Designing a minibinder against a DUF190 domain-containing protein from Actinomycetes

Target sequence: MKLSGPARRLSIFIGESDQHHHEPLYHEIVRRARNAGLAGASVFRGIEGYGASSHIHTTRILSLSEDLPLVVIIVDTEAKIEAFLPQLDELIGEGLVIIDDVEVIKYVGRKPEPGSEPGPEGDDAAAHRRHRWGRS

Starting binder: GRFDVDVYPLDDNIVLVVITDEDGRTYTFEFPFEDPSNIEYESYEFYDEDGEYVLVIIIDGDYVIEIFLNKNGDTLILRSKR

Predicted structure:
């Protein structure tokens, strides 16, 4: 477990079709976060109704877009998040970026494969055009 | 849904969360909880390039617990103030 206890969450709300130099913007954000040594970045699609009791009610602002909104969530120490902000500012001319304090209770991820780059898998997958939610 | 979420009080100050995926795998988490008799929670399912995730949002007084879990067992659990 690399990260535990007090941390900072960076939440980046962008459109799925946003681009940076002919690449999907979310891919570039994740790539830069990885290169900056941030603990991890997760991309979530279609977060309507998410988190009425958290900082998520701002996703309704992004639902005015025809594209499904994406949220890139990056969690790391305050120092690493603060050091990353200038790169993010360069990438995102307009968009919503939220920073808040969190406590990491658990963080378990798949081990990245050495020397491999994730392909642009799922660009044509039906999942990027819809999302589902369910209740238990 | 592709995930079943069950939330139980275990003790005066502990809550158990059991998440079961459609393959029958279970993921169990225990949390200290100020008032287990008044648990509020919601769950949402999402897609990304790595497959399906579930997000469980649990309210504990002034705090929110967020459990992000996918079918590969990748897990992120955060606690933040409302």
């Amino acid at each position: 477990m690399k990260l535990s206890g007090p941390a900072r969450r960076l939440s980046i709300f962008i459109g799925e079709s946003d681009q940076h130099h002919h690449e999907p913007l979310y891919h570039e954000i994740v790539r830069r976060a990885r290169n900056a040594g941030l603990a991890g970045a997760s991309v979530f699609r279609g977060i309507e109704g998410y988190g009425a009791s958290s900082h998520i009610h701002t996703t309704r602002i992004l639902s005015l877009s025809e594209d499904l909104p994406l949220v890139v969530i990056i969690v790391d120490t305050e120092a690493k998040i603060e050091a990353f902000l200038p790169q993010l500012d360069e990438l995102i001319g307009e968009g919503l970026v939220i920073i808040d304090d969190v406590e990491v209770i658990k963080y378990v991820g798949r081990k990245p494969e050495p020397g491999s780059e994730p392909g642009p898998e799922g660009d044509d997958a039906a999942a990027h055009r819809r999302h589902r939610w369910g209740r238990s | 849904g592709r995930f079943d979420v069950d939330v139980y009080p275990l003790d005066d100050n502990i809550v158990l969360v059991v998440i079961t995926d459609e393959d029958g795998r279970t993921y169990t988490f225990e949390f200290p909880f100020e008032d287990p008799s008044n648990i509020e929670y919601e769950s949402y399912e999402f897609y990304d390039e790595d497959g399906e995730y579930v997000l469980v949002i649990i309210i504990d007084g002034d705090y929110v617990i967020e459990i992000f879990l996918n079918k590969n067992g990748d897990t992120l659990i955060l606690r933040s103030k409302r």

All structures and changes in binding described here come from computation, not from measurement.

1. The binder's Glu66 forms a salt bridge with target Arg9. What does Glu66Gln do? Prediction: The replacement is predicted to weaken binding greatly, and no reliable pose emerges. Glutamine is similar in size but neutral, so the charge probably matters.

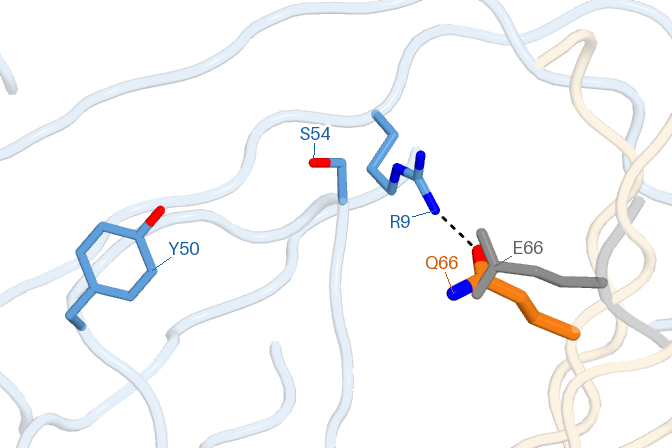
Glu66Gln, with the old side chain gray, the new one orange, and target Arg9, Tyr50 and Ser54 blue. Only one of the repeated predictions is pictured each time, with dashes for its possible hydrogen bonds; the text follows the consensus of the predictions, so the two can differ.

2. Binder Val5 has no stable target contact, while Ile77 lies against target Ile105 and Lys106 and hydrogen-bonds to their backbone. How do Val5Lys and Ile77Ala fare together? Prediction: Binding is predicted to stay about the same. Alanine keeps these contacts, suggesting that backbone pairing matters more here than side-chain bulk.

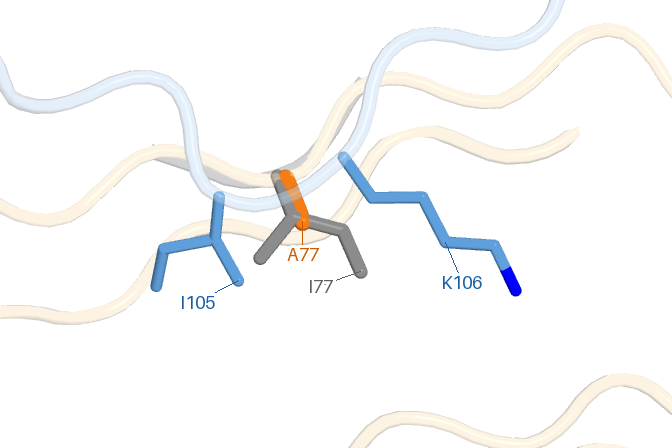
Ile77Ala beside target Ile105 and Lys106.

3. Binder Phe46 rests on target Ile47 and Tyr50, and Asp48 grazes target Val43 and Arg45. What follows from Phe46Ser with Asp48Tyr? Prediction: The pair is predicted to improve binding, and this mutant becomes the parent sequence. In a shifted pose, Ser46 meets target Phe44, and Tyr48 meets target Tyr26 and Val43. The new ring may bury more nonpolar surface, though neither replacement is tested alone.

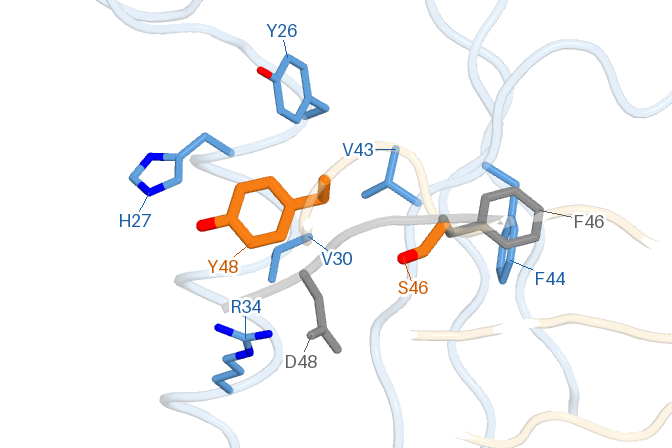
Asp48Tyr and Phe46Ser near target Tyr26, Val43 and Phe44, with the old binder overlaid on the new pose.

4. Binder Tyr48 now contacts target Tyr26 and Val43. What is the effect of Tyr48Leu? Prediction: Little change in binding is expected, and tyrosine stays. Leucine retains only the Val43 contact, so a smaller hydrophobic group may suffice.

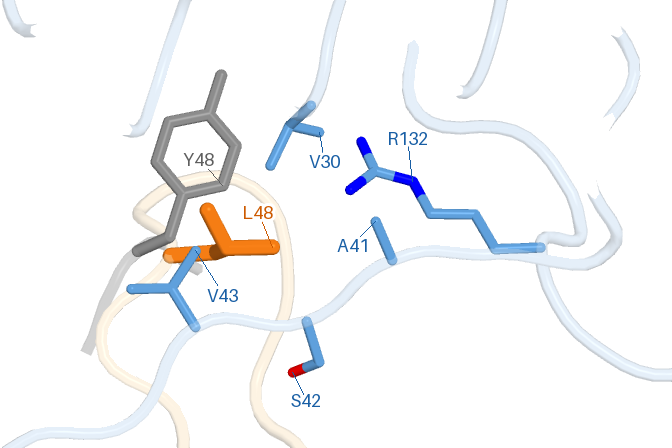
Tyr48Leu near target Val30 and Val43, with the old binder overlaid on the new pose.

5. Ile14, in binder strand 2, makes no lasting target contact. Does Ile14Glu alter binding? Prediction: Binding is predicted to be essentially unchanged. Glutamate finds no partner either, probably because the position lies outside the interface.

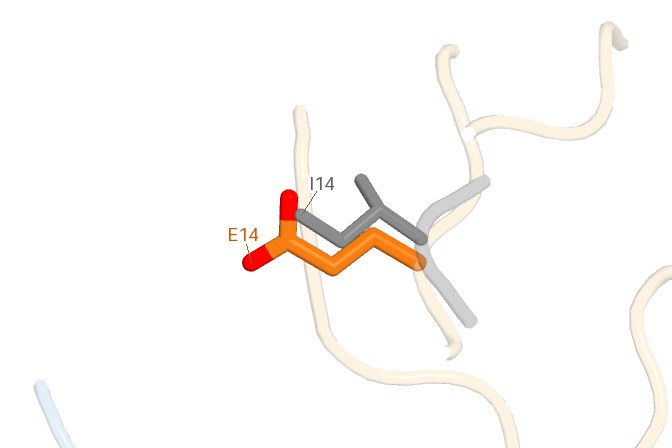
Ile14Glu, with no target residue near enough to draw.

6. Gly73, in binder strand 7, brushes target Val108. What happens with Gly73Gln? Prediction: It is predicted to impair binding severely, leaving no dependable pose. That light contact does not explain the loss; perhaps the site needs glycine's small size or backbone freedom.

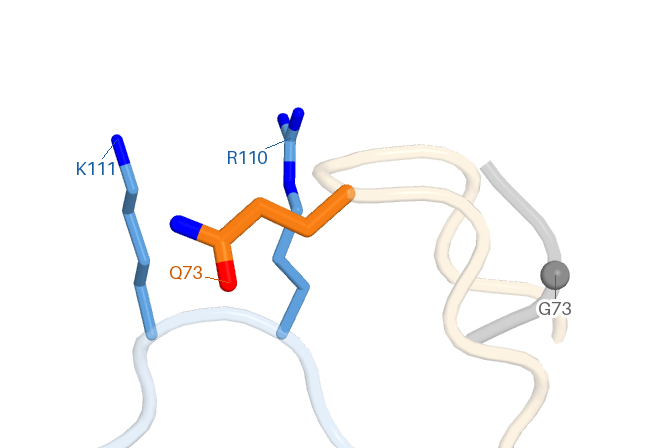
Gly73Gln overlaid on the parent's pose, near target Arg110 and Lys111.

7. Binder Tyr53 only skims target Ser42 and Phe44. How does Tyr53Gln compare? Prediction: This mutant is predicted to strengthen binding and becomes the parent sequence. Gln53 hydrogen-bonds to target Ser42 and lies against Phe44, while binder Ser46 gains a hydrogen bond to the backbone of target Val43. A slimmer, flexible polar side chain may let this region settle better.

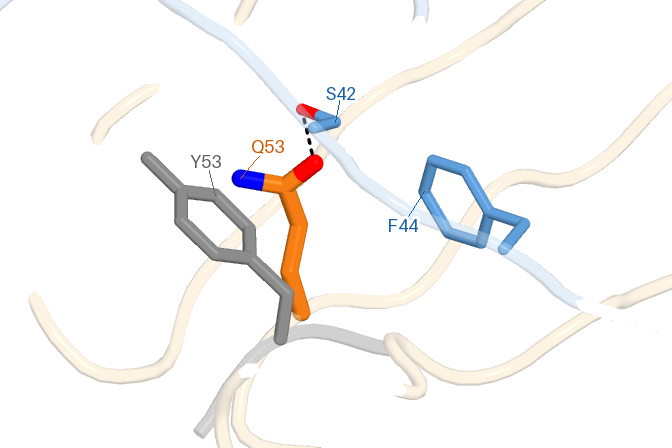
Tyr53Gln beside target Ser42 and Phe44.

8. Binder Gln53 contacts target Ser42 and Phe44, Thr75 pairs with the backbone of target Val108, and Ile14 and Arg25 lack stable partners. What do Ile14Met, Arg25Pro, Gln53Lys and Thr75Val do together? Prediction: Modelled binding hardly moves, so the parent sequence stands. Lys53 loses the hydrogen bond, but Val75 adds packing against target Lys106 and Val108, and binder Tyr48 replaces Tyr47 in bonding to target Glu16. Gains and losses may cancel.

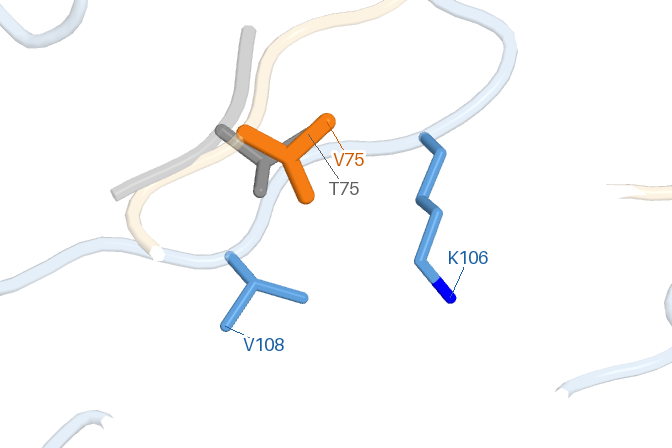
Thr75Val near target Lys106 and Val108, with the old binder overlaid on the new pose.

9. Binder Tyr47 has broad contacts, including hydrogen bonds to target Glu16 and Arg45. Binder Asp74 and Thr75 engage target Val108 to Arg110, while Phe31 has no steady partner. What comes of Phe31Leu, Tyr47Asp, Asp74Glu and Thr75Val? Prediction: The set is predicted to improve binding and is carried into the parent sequence. Asp47 leaves the interface, and neighbouring Tyr48 takes over the bond to target Glu16. Val75 adds packing against target Val108, Leu31 grazes target Ile105, and Glu74 loses a hydrogen bond to target Arg110. The rearranged loop may fit better, but no single replacement can be credited.

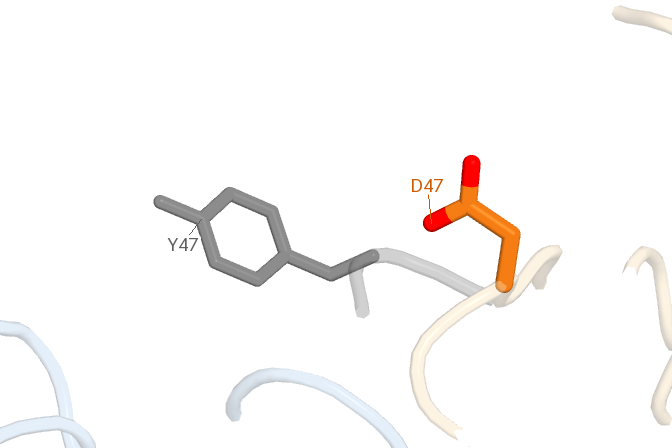
Tyr47Asp, with the old binder overlaid on the new pose and no target residue near enough to draw.

10. Binder Glu74 lies against target Gly109 and Arg110. What does the reversal Glu74Asp do? Prediction: Binding is predicted to remain similar, and glutamate stays. Aspartate restores the hydrogen bond to the Arg110 backbone, which therefore seems to contribute little.

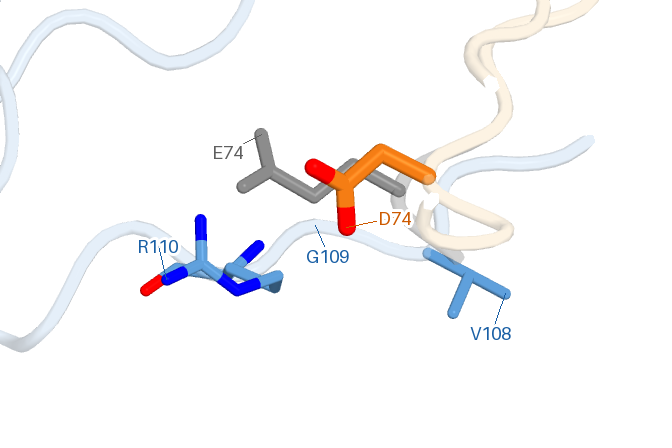
Glu74Asp beside target Val108, Gly109 and Arg110.

11. Binder Glu49 sits on a target helix, hydrogen-bonding to its His27, and Ile77 pairs with target Ile105 and Lys106. Binder Gln53 skims target Ser42 to Phe44, and Ile57 skims target Ile47 and Tyr50. How do Glu49Gln, Gln53Leu, Ile57Phe and Ile77Glu fare? Prediction: They are predicted to weaken binding sharply, with no trustworthy pose. A charge beside nonpolar Ile105 or a disturbed helix contact could be responsible, but the effects cannot be separated.

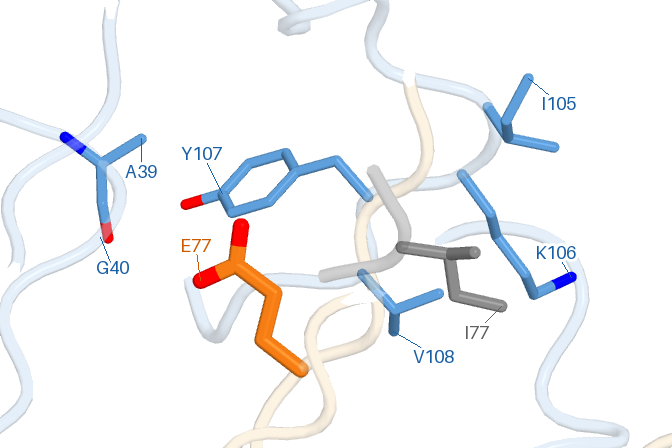
Ile77Glu overlaid on the parent's pose, near target Ile105 and Lys106.

12. Binder Phe68 nestles against target Ser42, Phe44 and Ile73, Glu45 brushes target Phe44, and Glu22 and Arg25 have no stable contacts. What results from Glu22Asp, Arg25Tyr, Glu45Lys and Phe68Trp? Prediction: This mutant is predicted to impair binding greatly. Trp68 still meets target Phe44 and Ile73, but the pose shifts. Despite new hydrogen bonds elsewhere, binder Ser46 and Tyr48 lose theirs to target Val43 and Glu16, respectively. The larger ring or the charge reversal may displace the binder.

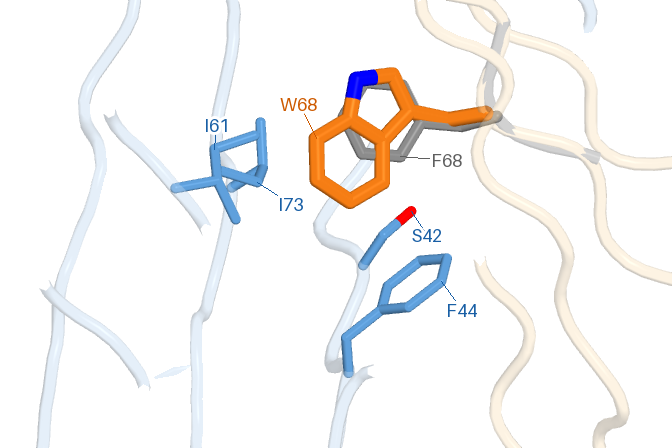
Phe68Trp near target Ser42, Phe44 and Ile73, with the old binder overlaid on the new pose.

13. Binder Thr28 just reaches target Ala125. Does Thr28Ile make a difference? Prediction: No appreciable change in binding is predicted. Isoleucine makes no lasting contact, suggesting a peripheral position.

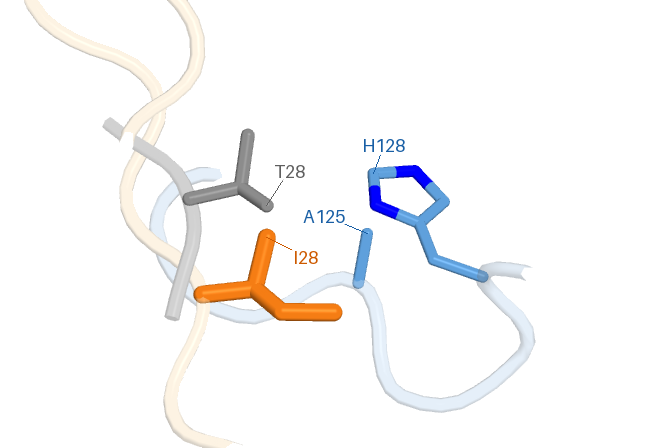
Thr28Ile near target Ala125 and His128.

14. Binder Glu74 contacts target Gly109 and Arg110, while Glu22 has no regular partner. What do Glu22Gln and Glu74Gln do? Prediction: Computed binding stays roughly level. Gln74 keeps both contacts and Gln22 gains none, so neither charge appears necessary.

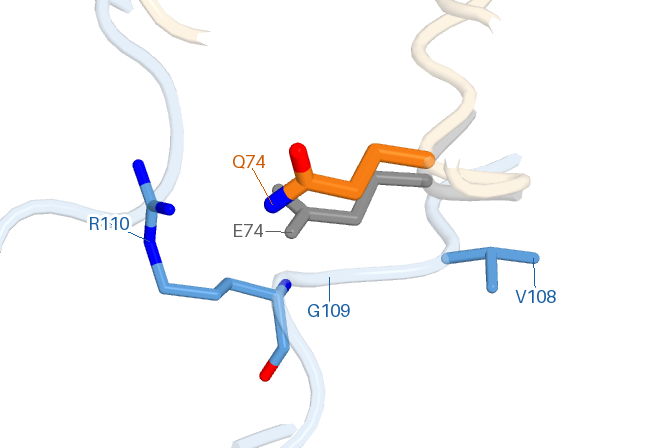
Glu74Gln beside target Val108, Gly109 and Arg110.

15. Binder Val54 lightly touches target Phe44, and Glu22 remains unengaged. What about Glu22Pro with Val54Phe? Prediction: The mutant is predicted to bind much like the parent sequence. Phe54 still only grazes Phe44, so its bulk probably goes unused. A new salt bridge from binder Glu49 to target Arg34 brings no evident net gain.

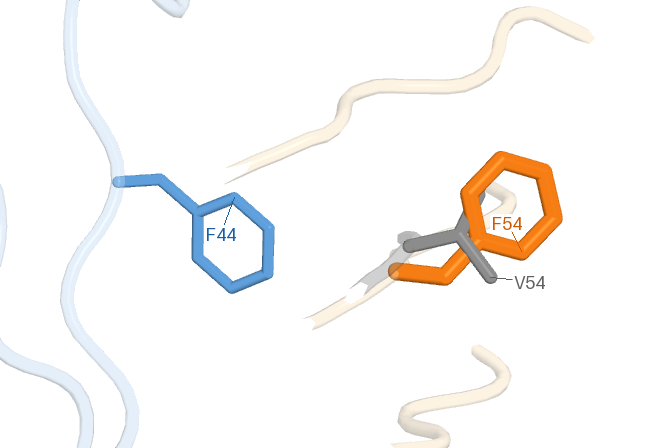
Val54Phe beside target Phe44.

16. Binder Ser46 and Glu49 hydrogen-bond to target Val43 and His27, respectively. Binder Phe68 covers target Phe44 and Ile73, and Ile77 pairs with target Ile105 and Lys106. What follows from Ser46Val, Glu49Gln, Phe68Met and Ile77Gln? Prediction: Together they are predicted to weaken binding severely, and no credible pose is found. Losing the hydroxyl or the ring could contribute. Mutant 11 also combines Glu49Gln with a polar residue at 77, making both suspect without isolating either.

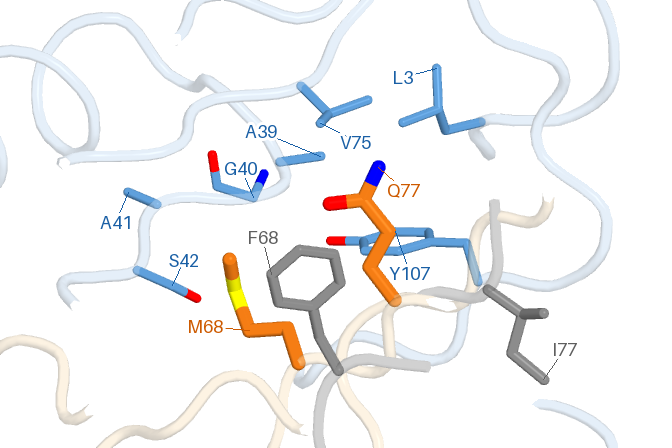
Ile77Gln and Phe68Met overlaid on the parent's pose, near target Ser42, Val75 and Tyr107.

The best design is mutant 9, which has a confidently modelled interface and is predicted to bind far better than the start. It carries Phe31Leu, Phe46Ser, Tyr47Asp, Asp48Tyr, Tyr53Gln, Asp74Glu and Thr75Val.

Final binder: GRFDVDVYPLDDNIVLVVITDEDGRTYTFELPFEDPSNIEYESYESDYEDGEQVLVIIIDGDYVIEIFLNKNGEVLILRSKR

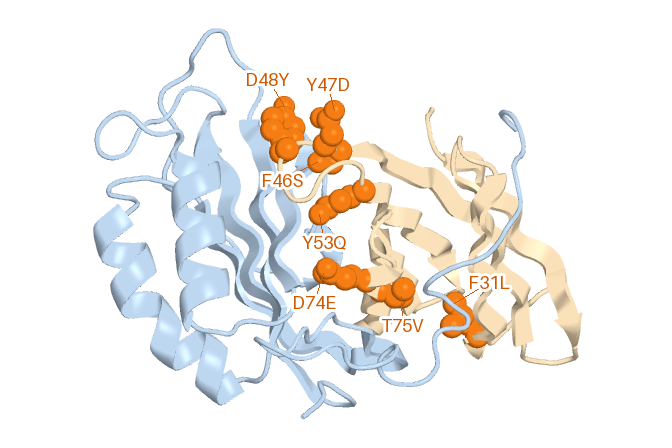
The final complex, with the target pale blue, the binder pale orange and side chains that differ from the start as orange spheres.

The predictions favor a binder strand that pairs through positions 75, 77 and 79 with the target backbone between Glu103 and Val108, while binder Leu76 and Leu78 cover target Val75 and Val104. Alongside it, they favor a negative charge at binder 66 facing target Arg9, and retain binder Phe68 against target Phe44 and Ile73. Around target Ser42 to Phe44, the preferred binder combination is serine at 46, tyrosine at 48 (leucine is comparable in an earlier parent sequence) and a flexible polar residue at 53. Acidic binder residues at 49 and 50 meet the target helix at His27 and Arg34.

The predictions argue against neutralizing binder Glu66 or putting glutamine in place of Gly73. Less certainly, because they appear only in combinations, they disfavor polar residues at 77, Glu49Gln and replacements of Phe68.